Scientist: How does a nanobody grip a patch that mixes aromatic rings, leucines and prolines with polar side chains and exposed backbone? It has to cover the greasy surface while finding partners for any polar groups it buries. Our target is a WW domain-containing protein from Pseudomonadota.

The target sequence is: MTTASSLPPAWNQAPTDFNWCAQDENGDWYWYSVPPEPSIGGGVWRSHSRHQQFACPGTPNPNWLYSLRTRP

The starting nanobody is: DVQLVESGGGSVQAGGSLRLSCAASGKTIYGLLMGWFRQAPGKEREGVAAGASVLGLTYYADSVKGRFTVSLDNAENTVYLQMNSLKPEDTALYYCAAGQLPPEGHLDPEYYDYWGQGTQVTVSS

Modelled complex:
């Protein structure tokens, strides 16, 4: 189910070899080339900068921990 | 696609133990909700146990708490169900399933998109 206020980025826009995406609590979506790990107190998914790319902004998401996706 | 293959089913006497395995391929289980379901003849499929390794969360039906343990091995991309103190009421076809991790409803089959073919568990008295 998608919501009108926050949609995940489209996979056709993901860089090559970036097969993960996730939304931080502030609403920002990132692509990842390796599985990111949640920083629960920080409200962000973590990875090394070379394995992370900004995808798009979104609406703040208190359920950010449940936003991790893999490329279909 | 995620493909799921269960194994480890069989026949045991009441009080016995079995360990079910579910080998996943196509995607890593790290980001998924992995679940075990069962269906006895003439009954609805019911959730048994589920886990999400990314958050370190596990969930159990009341009828199996303390007897069954779900575990996820990300390195082998495999999910296990350890079933102890088995009862005849546990007799069923057991399915492994995978879906996107939701905030609630972890034993609700509606949240699972991929299903294995099932492995039979028969517990005799």
């Amino acid at each position: 189910m998608t919501t009108a206020s926050s949609l995940p980025p489209a996979w056709n826009q993901a860089p090559t070899d970036f097969n993960w995406c996730a939304q931080d609590e502030n609403g920002d979506w990132y692509w990842y080339s390796v599985p990111p790990e949640p920083s629960i107190g920080g409200g962000v998914w973590r990875s090394h900068s070379r394995h992370q790319q900004f995808a798009c902004p979104g609406t703040p998401n208190p359920n950010w921990l449940y936003s991790l996706r893999t490329r279909p | 696609d995620v493909q799921l293959v269960e194994s480890g089913g069989g026949s045991v006497q009441a009080g016995g133990s079995l360990r079910l395995s579910c080998a996943a391929s196509g995607k890593t289980i790290y980001g998924l909700l992995m679940g075990w379901f069962r269906q006895a003849p003439g009954k609805e499929r019911e959730g048994v146990a589920a886990g999400a390794s990314v958050l370190g969360l596990t969930y159990y039906a009341d009828s199996v708490k303390g007897r069954f343990t779900v575990s996820l091995d990300n390195a082998e991309n495999t999910v296990y169900l350890q079933m102890n103190s088995l009862k005849p009421e546990d007799t069923a076809l057991y399915y492994c399933a995978a879906g996107q991790l939701p905030p609630e409803g972890h034993l609700d089959p509606e949240y699972y998109d991929y299903w294995g073919q099932g492995t039979q568990v028969t517990v005799s008295s």

Colleague: Every structure and outcome here is a computational prediction, not a measurement. Numbering runs sequentially along each chain, without an antibody scheme. Each design is compared with the parent sequence, meaning the best so far.

Scientist: Take Leu55Ile with Leu57Arg, in the binder's CDR2. Leu55 rests against target Leu65 and Tyr66, while Leu57 has no steady contact. What happens to binding?

Colleague: It likely goes up, and both substitutions enter the parent sequence. Ile55 keeps the same partners, Arg57 hydrogen-bonds to Tyr66, and binder Lys27 gains a hydrogen bond to target Thr70. The added polar contacts may help, but neither substitution can be credited alone.

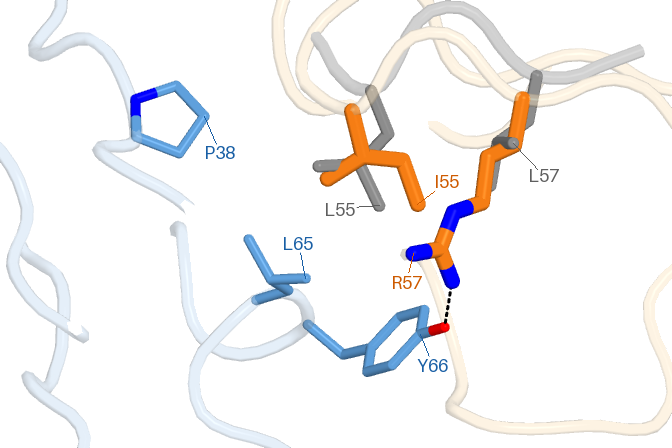
Leu55Ile and Leu57Arg with target Pro38, Leu65 and Tyr66, showing old side chains in gray, new ones in orange and target residues in blue. In every panel, a dashed line is a polar contact in that particular model; the text follows the consensus of the predictions, so the two can differ.

Scientist: Binder Pro103, in CDR3, sits against target Asn63 and Tyr66. Say what Pro103Asn does to the interaction.

Colleague: It is predicted to loosen it greatly, so proline stays. No reliable bound structure emerges. Proline probably both stiffens the loop and offers a nonpolar ring to the tyrosine, and asparagine does neither.

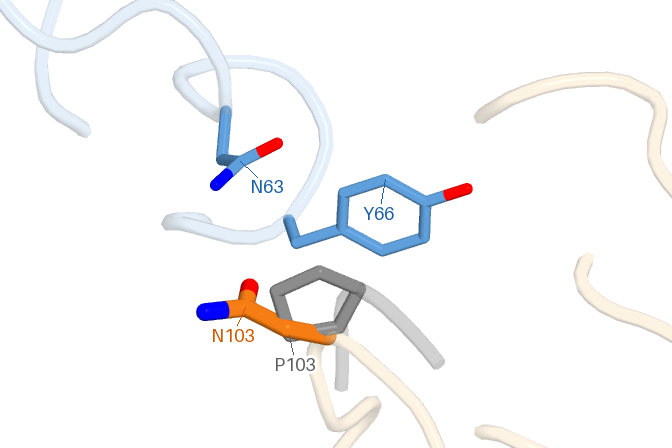
Pro103Asn with target Asn63 and Tyr66.

Scientist: Binder Tyr30, in CDR1, lies against target Trp20, Pro35 and Leu68 and hydrogen-bonds to the backbone of Pro36. Does Tyr30Phe compromise recognition?

Colleague: Yes, predicted recognition suffers badly, and tyrosine is retained. The complex cannot be modelled with confidence. Phenylalanine lacks only the hydroxyl, which suggests that the bond to Pro36 is part of what seats this ring.

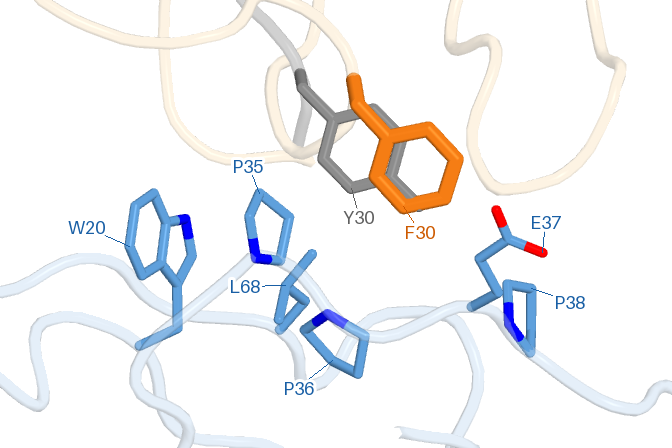
Tyr30Phe with target Trp20, Pro35, Pro36, Glu37, Pro38 and Leu68.

Scientist: Binder Pro102, in CDR3, only grazes target Tyr66. Does Pro102Val impair binding?

Colleague: No, it improves predicted binding and joins the parent sequence. Valine also just brushes Tyr66, but binder Tyr59 gains a hydrogen bond to that residue. The benefit may be indirect, with the loop settling differently once this proline is gone.

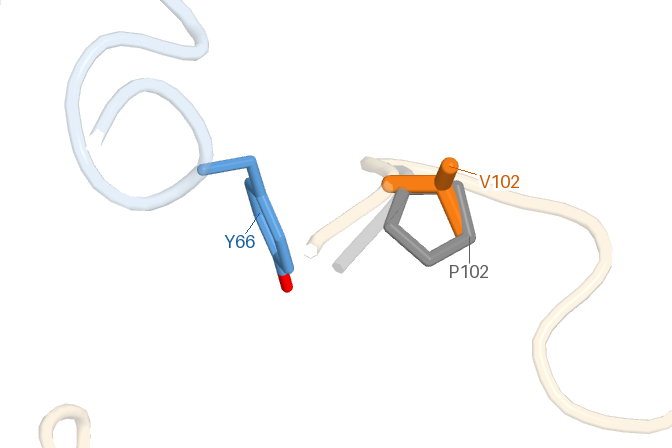
Pro102Val with target Tyr66.

Scientist: Now Val102Ile with Pro103Gln, changing both that light touch on Tyr66 and the proline against Asn63 and Tyr66. Keep or toss, binding-wise?

Colleague: Toss; predicted binding is far worse, with no dependable placement of the nanobody. Losing Pro103 is the likely cause, given the asparagine result, though isoleucine's share is unknown.

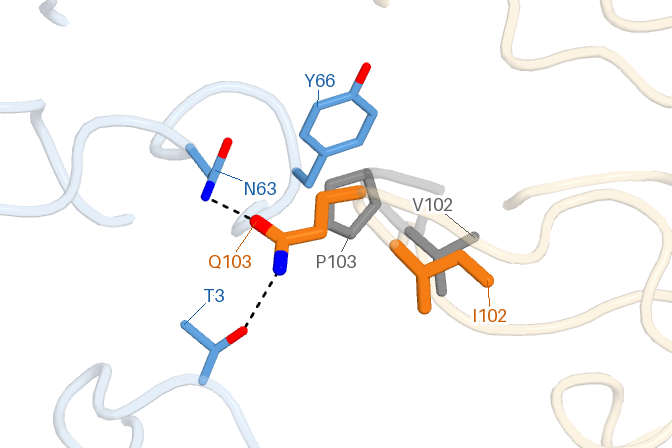
Val102Ile and Pro103Gln with target Thr3, Asn63 and Tyr66.

Scientist: Tyr30Leu with Arg57Leu replaces the binder's ring beside Trp20, Pro35, Pro36 and Leu68, along with the arginine bonded to Tyr66. What happens to binding?

Colleague: It likely drops steeply, so neither is adopted. The bound arrangement becomes uncertain. Leucine side chains cannot make either hydrogen bond, but the damage cannot be divided between the two positions.

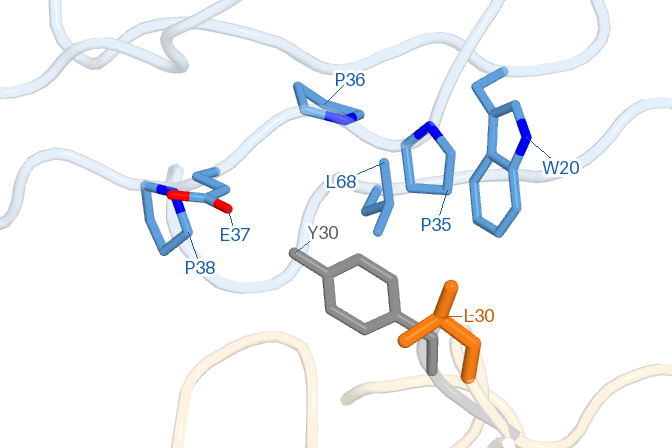
Tyr30Leu with target Trp20, Pro35, Pro36, Glu37, Pro38 and Leu68.

Scientist: Say what Pro103Leu does, putting a larger nonpolar side chain where proline meets target Asn63 and Tyr66.

Colleague: The modelled interaction loosens sharply, and the parent sequence stands. Again there is no trustworthy complex. Being hydrophobic seems insufficient here, which points to proline's compact shape or its restraint on the backbone.

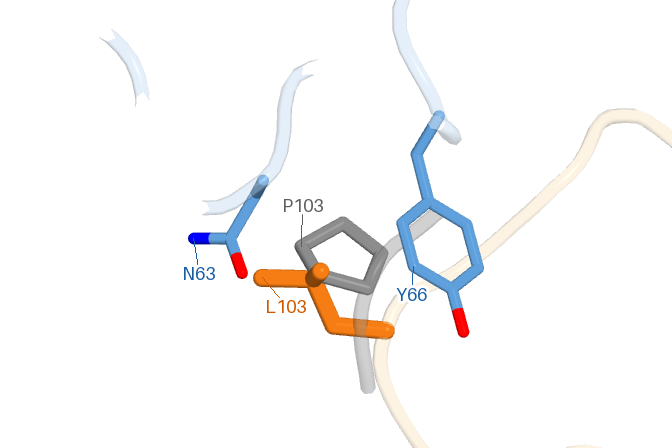
Pro103Leu with target Asn63 and Tyr66.

Scientist: Binder Ala52, in CDR2, makes no consistent contact with the target. Does Ala52Ile compromise recognition?

Colleague: No, predicted recognition improves greatly, and Ile52 is carried forward. It now presses against target Tyr66. The larger, branched side chain probably fills space that a methyl group cannot reach across, burying more of the aromatic ring.

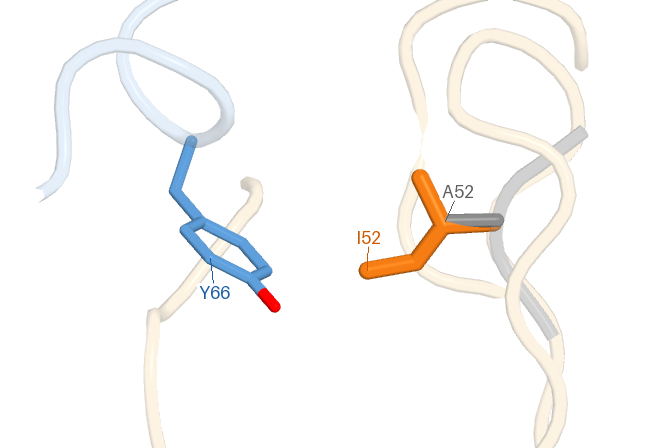
Ala52Ile with target Tyr66.

Scientist: Binder Tyr59, also in CDR2, hydrogen-bonds to target Tyr66. Does Tyr59Phe impair binding?

Colleague: No; predicted binding is about the same, and the parent sequence keeps tyrosine. Phenylalanine only skims Tyr66, and binder Gln100 loses its hydrogen bond to target Arg69. Apparently neither bond is essential in this setting, so a hydroxyl's worth depends on where it sits.

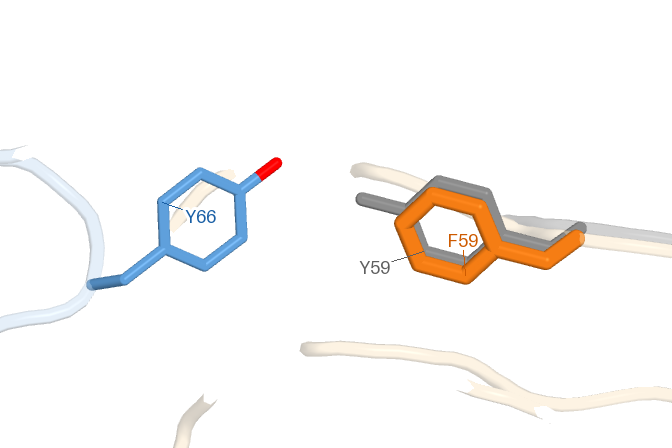
Tyr59Phe with target Tyr66.

Scientist: Binder Gly31, in CDR1, lightly touches target Trp20 and Leu68. Gly31Ser: keep or toss?

Colleague: Toss; computed binding worsens. Serine makes fuller contact with Leu68, but the bond from binder Lys27 to target Thr70 disappears. Even a small side chain may nudge the loop out of position, and a hydroxyl is a poor match for leucine.

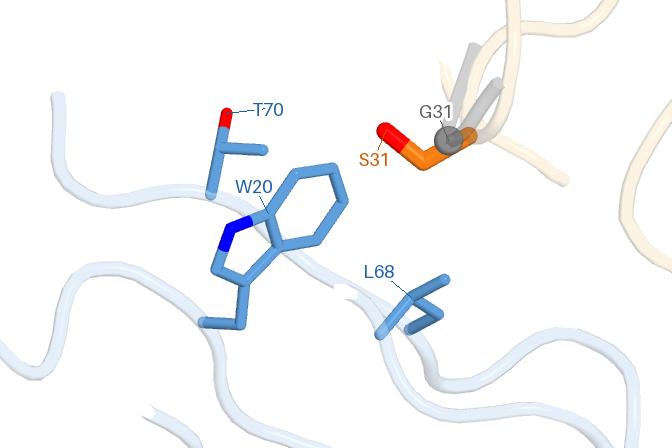
Gly31Ser with target Trp20, Leu68 and Thr70.

Scientist: Consider Lys27His in CDR1 with His106Val in CDR3. The lysine bonds to target Thr70, and His106 grazes Tyr66. What happens to binding?

Colleague: It likely goes down, so both are left out. His27 keeps the hydrogen bond and also leans on Thr70, while Val106 has no stable contact. These small differences do not clearly explain the decline or show which substitution causes it.

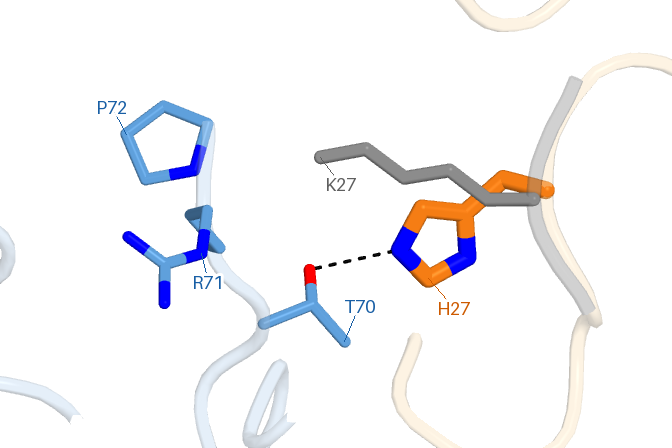
Lys27His with target Thr70, Arg71 and Pro72.

Scientist: Binder Tyr111, in CDR3, has no lasting contact with the target. Say what Tyr111Glu does to the interaction.

Colleague: Nothing notable; the predicted interaction holds, and the parent sequence is unchanged. Glutamate also stays clear of the target, which is probably why the new charge is tolerated.

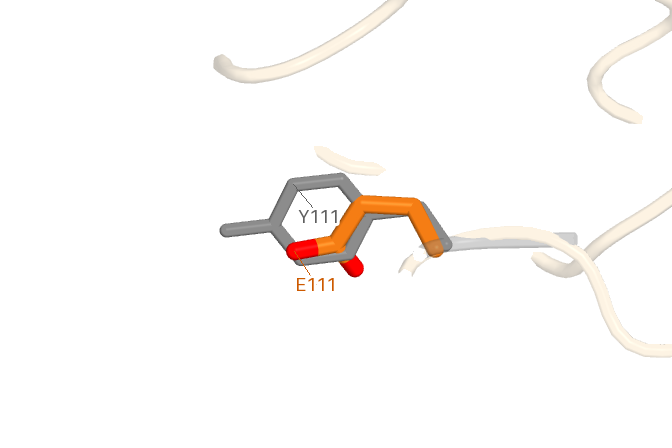
Tyr111Glu, with no target residue near enough to draw.

Scientist: Does Tyr30Ser compromise recognition? It puts a small hydroxyl side chain where tyrosine meets target Trp20, Pro35, Pro36 and Leu68.

Colleague: Yes, severely in the prediction, and it is dropped. Serine manages only a faint contact with Pro35, and the Lys27 bond to Thr70 is lost too. A hydroxyl seems of little use without the ring that fills the site and carries it to Pro36.

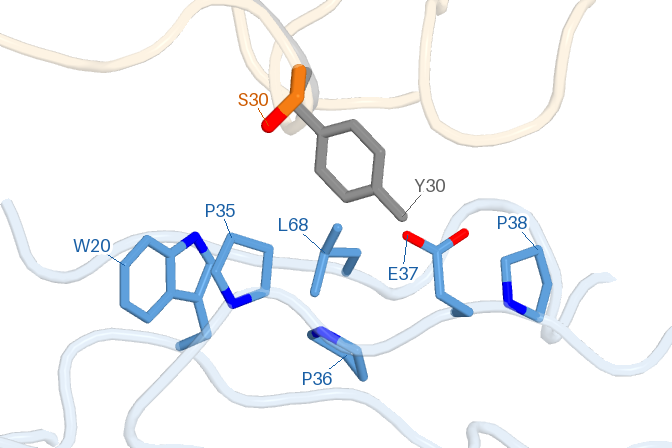
Tyr30Ser with target Trp20, Pro35, Pro36, Glu37, Pro38 and Leu68.

Scientist: Does Tyr30Trp impair binding? It offers those same four target residues a larger ring with a hydrogen-bond donor.

Colleague: Yes, predicted binding is heavily impaired, so Tyr30 remains. Tryptophan still contacts Trp20 and Pro35 and bonds to the Pro36 backbone, but it misses Leu68. The site appears to need tyrosine's particular shape as well as its donor.

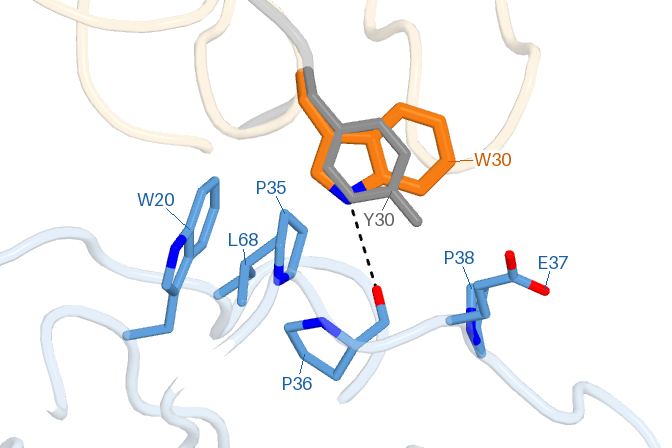
Tyr30Trp with target Trp20, Pro35, Pro36, Glu37, Pro38 and Leu68.

Scientist: Val102Tyr with Pro103Arg enlarges both the binder residue brushing Tyr66 and the one resting on Asn63 and Tyr66. Keep or toss?

Colleague: Toss; modelled binding is much worse. Tyr102 skims Tyr66 and Arg69, and Arg103 keeps both of proline's partners, so the contacts alone do not explain it. Lost loop rigidity would fit every replacement of Pro103, although Tyr102 may contribute.

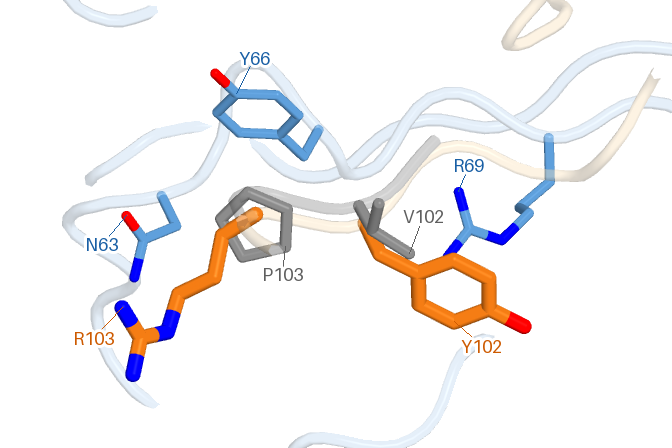
Val102Tyr and Pro103Arg with target Asn63, Tyr66 and Arg69.

Scientist: Binder Leu101, in CDR3, lies against target Tyr66, and its backbone hydrogen-bonds to Arg69. What happens to binding with Leu101Ile?

Colleague: It likely falls, and leucine stays. Both contacts survive, so they give no explanation. Branching closer to the backbone may subtly spoil the fit or the loop's shape.

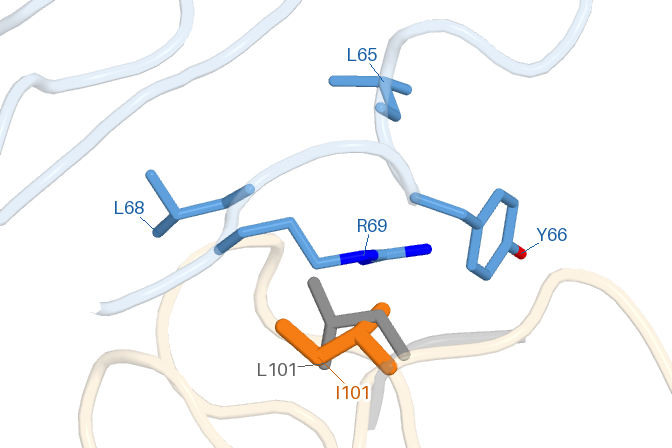
Leu101Ile with target Leu65, Tyr66, Leu68 and Arg69.

Scientist: Say what Tyr59Arg does, replacing the binder tyrosine that hydrogen-bonds to target Tyr66.

Colleague: It loosens the predicted interaction and is not adopted. Arginine finds no steady contact. Since phenylalanine is tolerated, the aromatic ring probably matters more here than the hydrogen bond.

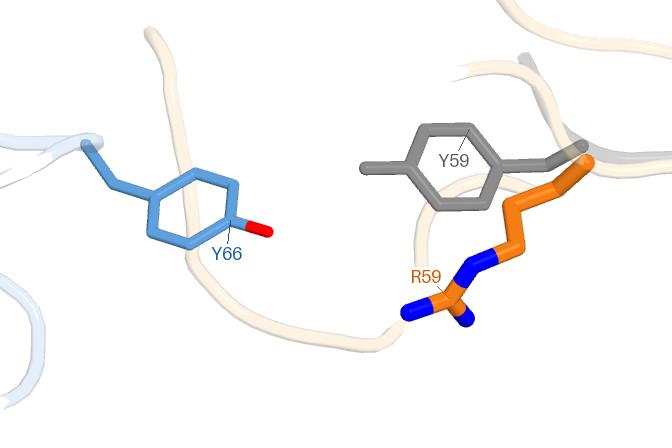
Tyr59Arg with target Tyr66.

Scientist: Which design is best overall?

Colleague: The one combining Ala52Ile, Leu55Ile, Leu57Arg and Pro102Val. It is predicted to bind far better than the start, and its interface is modelled with confidence.

Its sequence is: DVQLVESGGGSVQAGGSLRLSCAASGKTIYGLLMGWFRQAPGKEREGVAAGISVIGRTYYADSVKGRFTVSLDNAENTVYLQMNSLKPEDTALYYCAAGQLVPEGHLDPEYYDYWGQGTQVTVSS

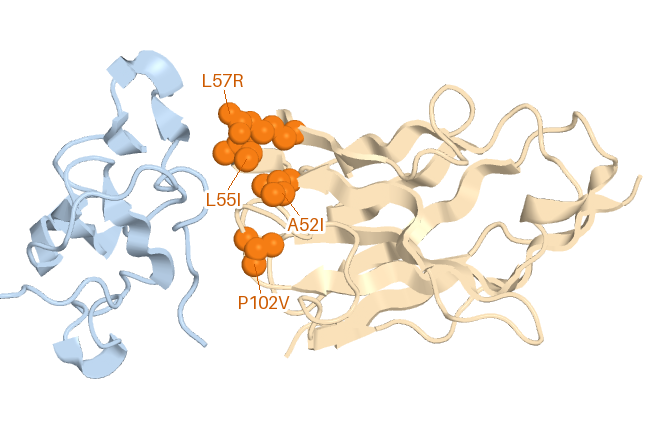
The final complex, with the target in pale blue, the binder in pale orange and side chains that differ from the start as orange spheres.

Scientist: So what does this target want from a binder?

Colleague: The predictions favor surrounding target Tyr66 with nonpolar side chains, namely binder Ile52, Ile55, Leu101 and Pro103, while Arg57 and Tyr59 supply hydrogen bonds. Position 59 seems to need mainly an aromatic ring, and valine is preferred to proline at 102.

They also favor tyrosine at binder position 30, fitted against target Trp20, Pro35 and Leu68 and bonded to the Pro36 backbone. Around it, binder Thr28 meets Trp20, and Val54 covers Pro38, Trp45 and Leu68. Polar contacts run from binder Lys27 to target Thr70, and from Gln100 and the Leu101 backbone to Arg69.

Above all, the predictions argue against replacing Tyr30 or Pro103. They also disfavor serine for Gly31, isoleucine for Leu101 and arginine for Tyr59, even where the substitution adds a contact or looks conservative.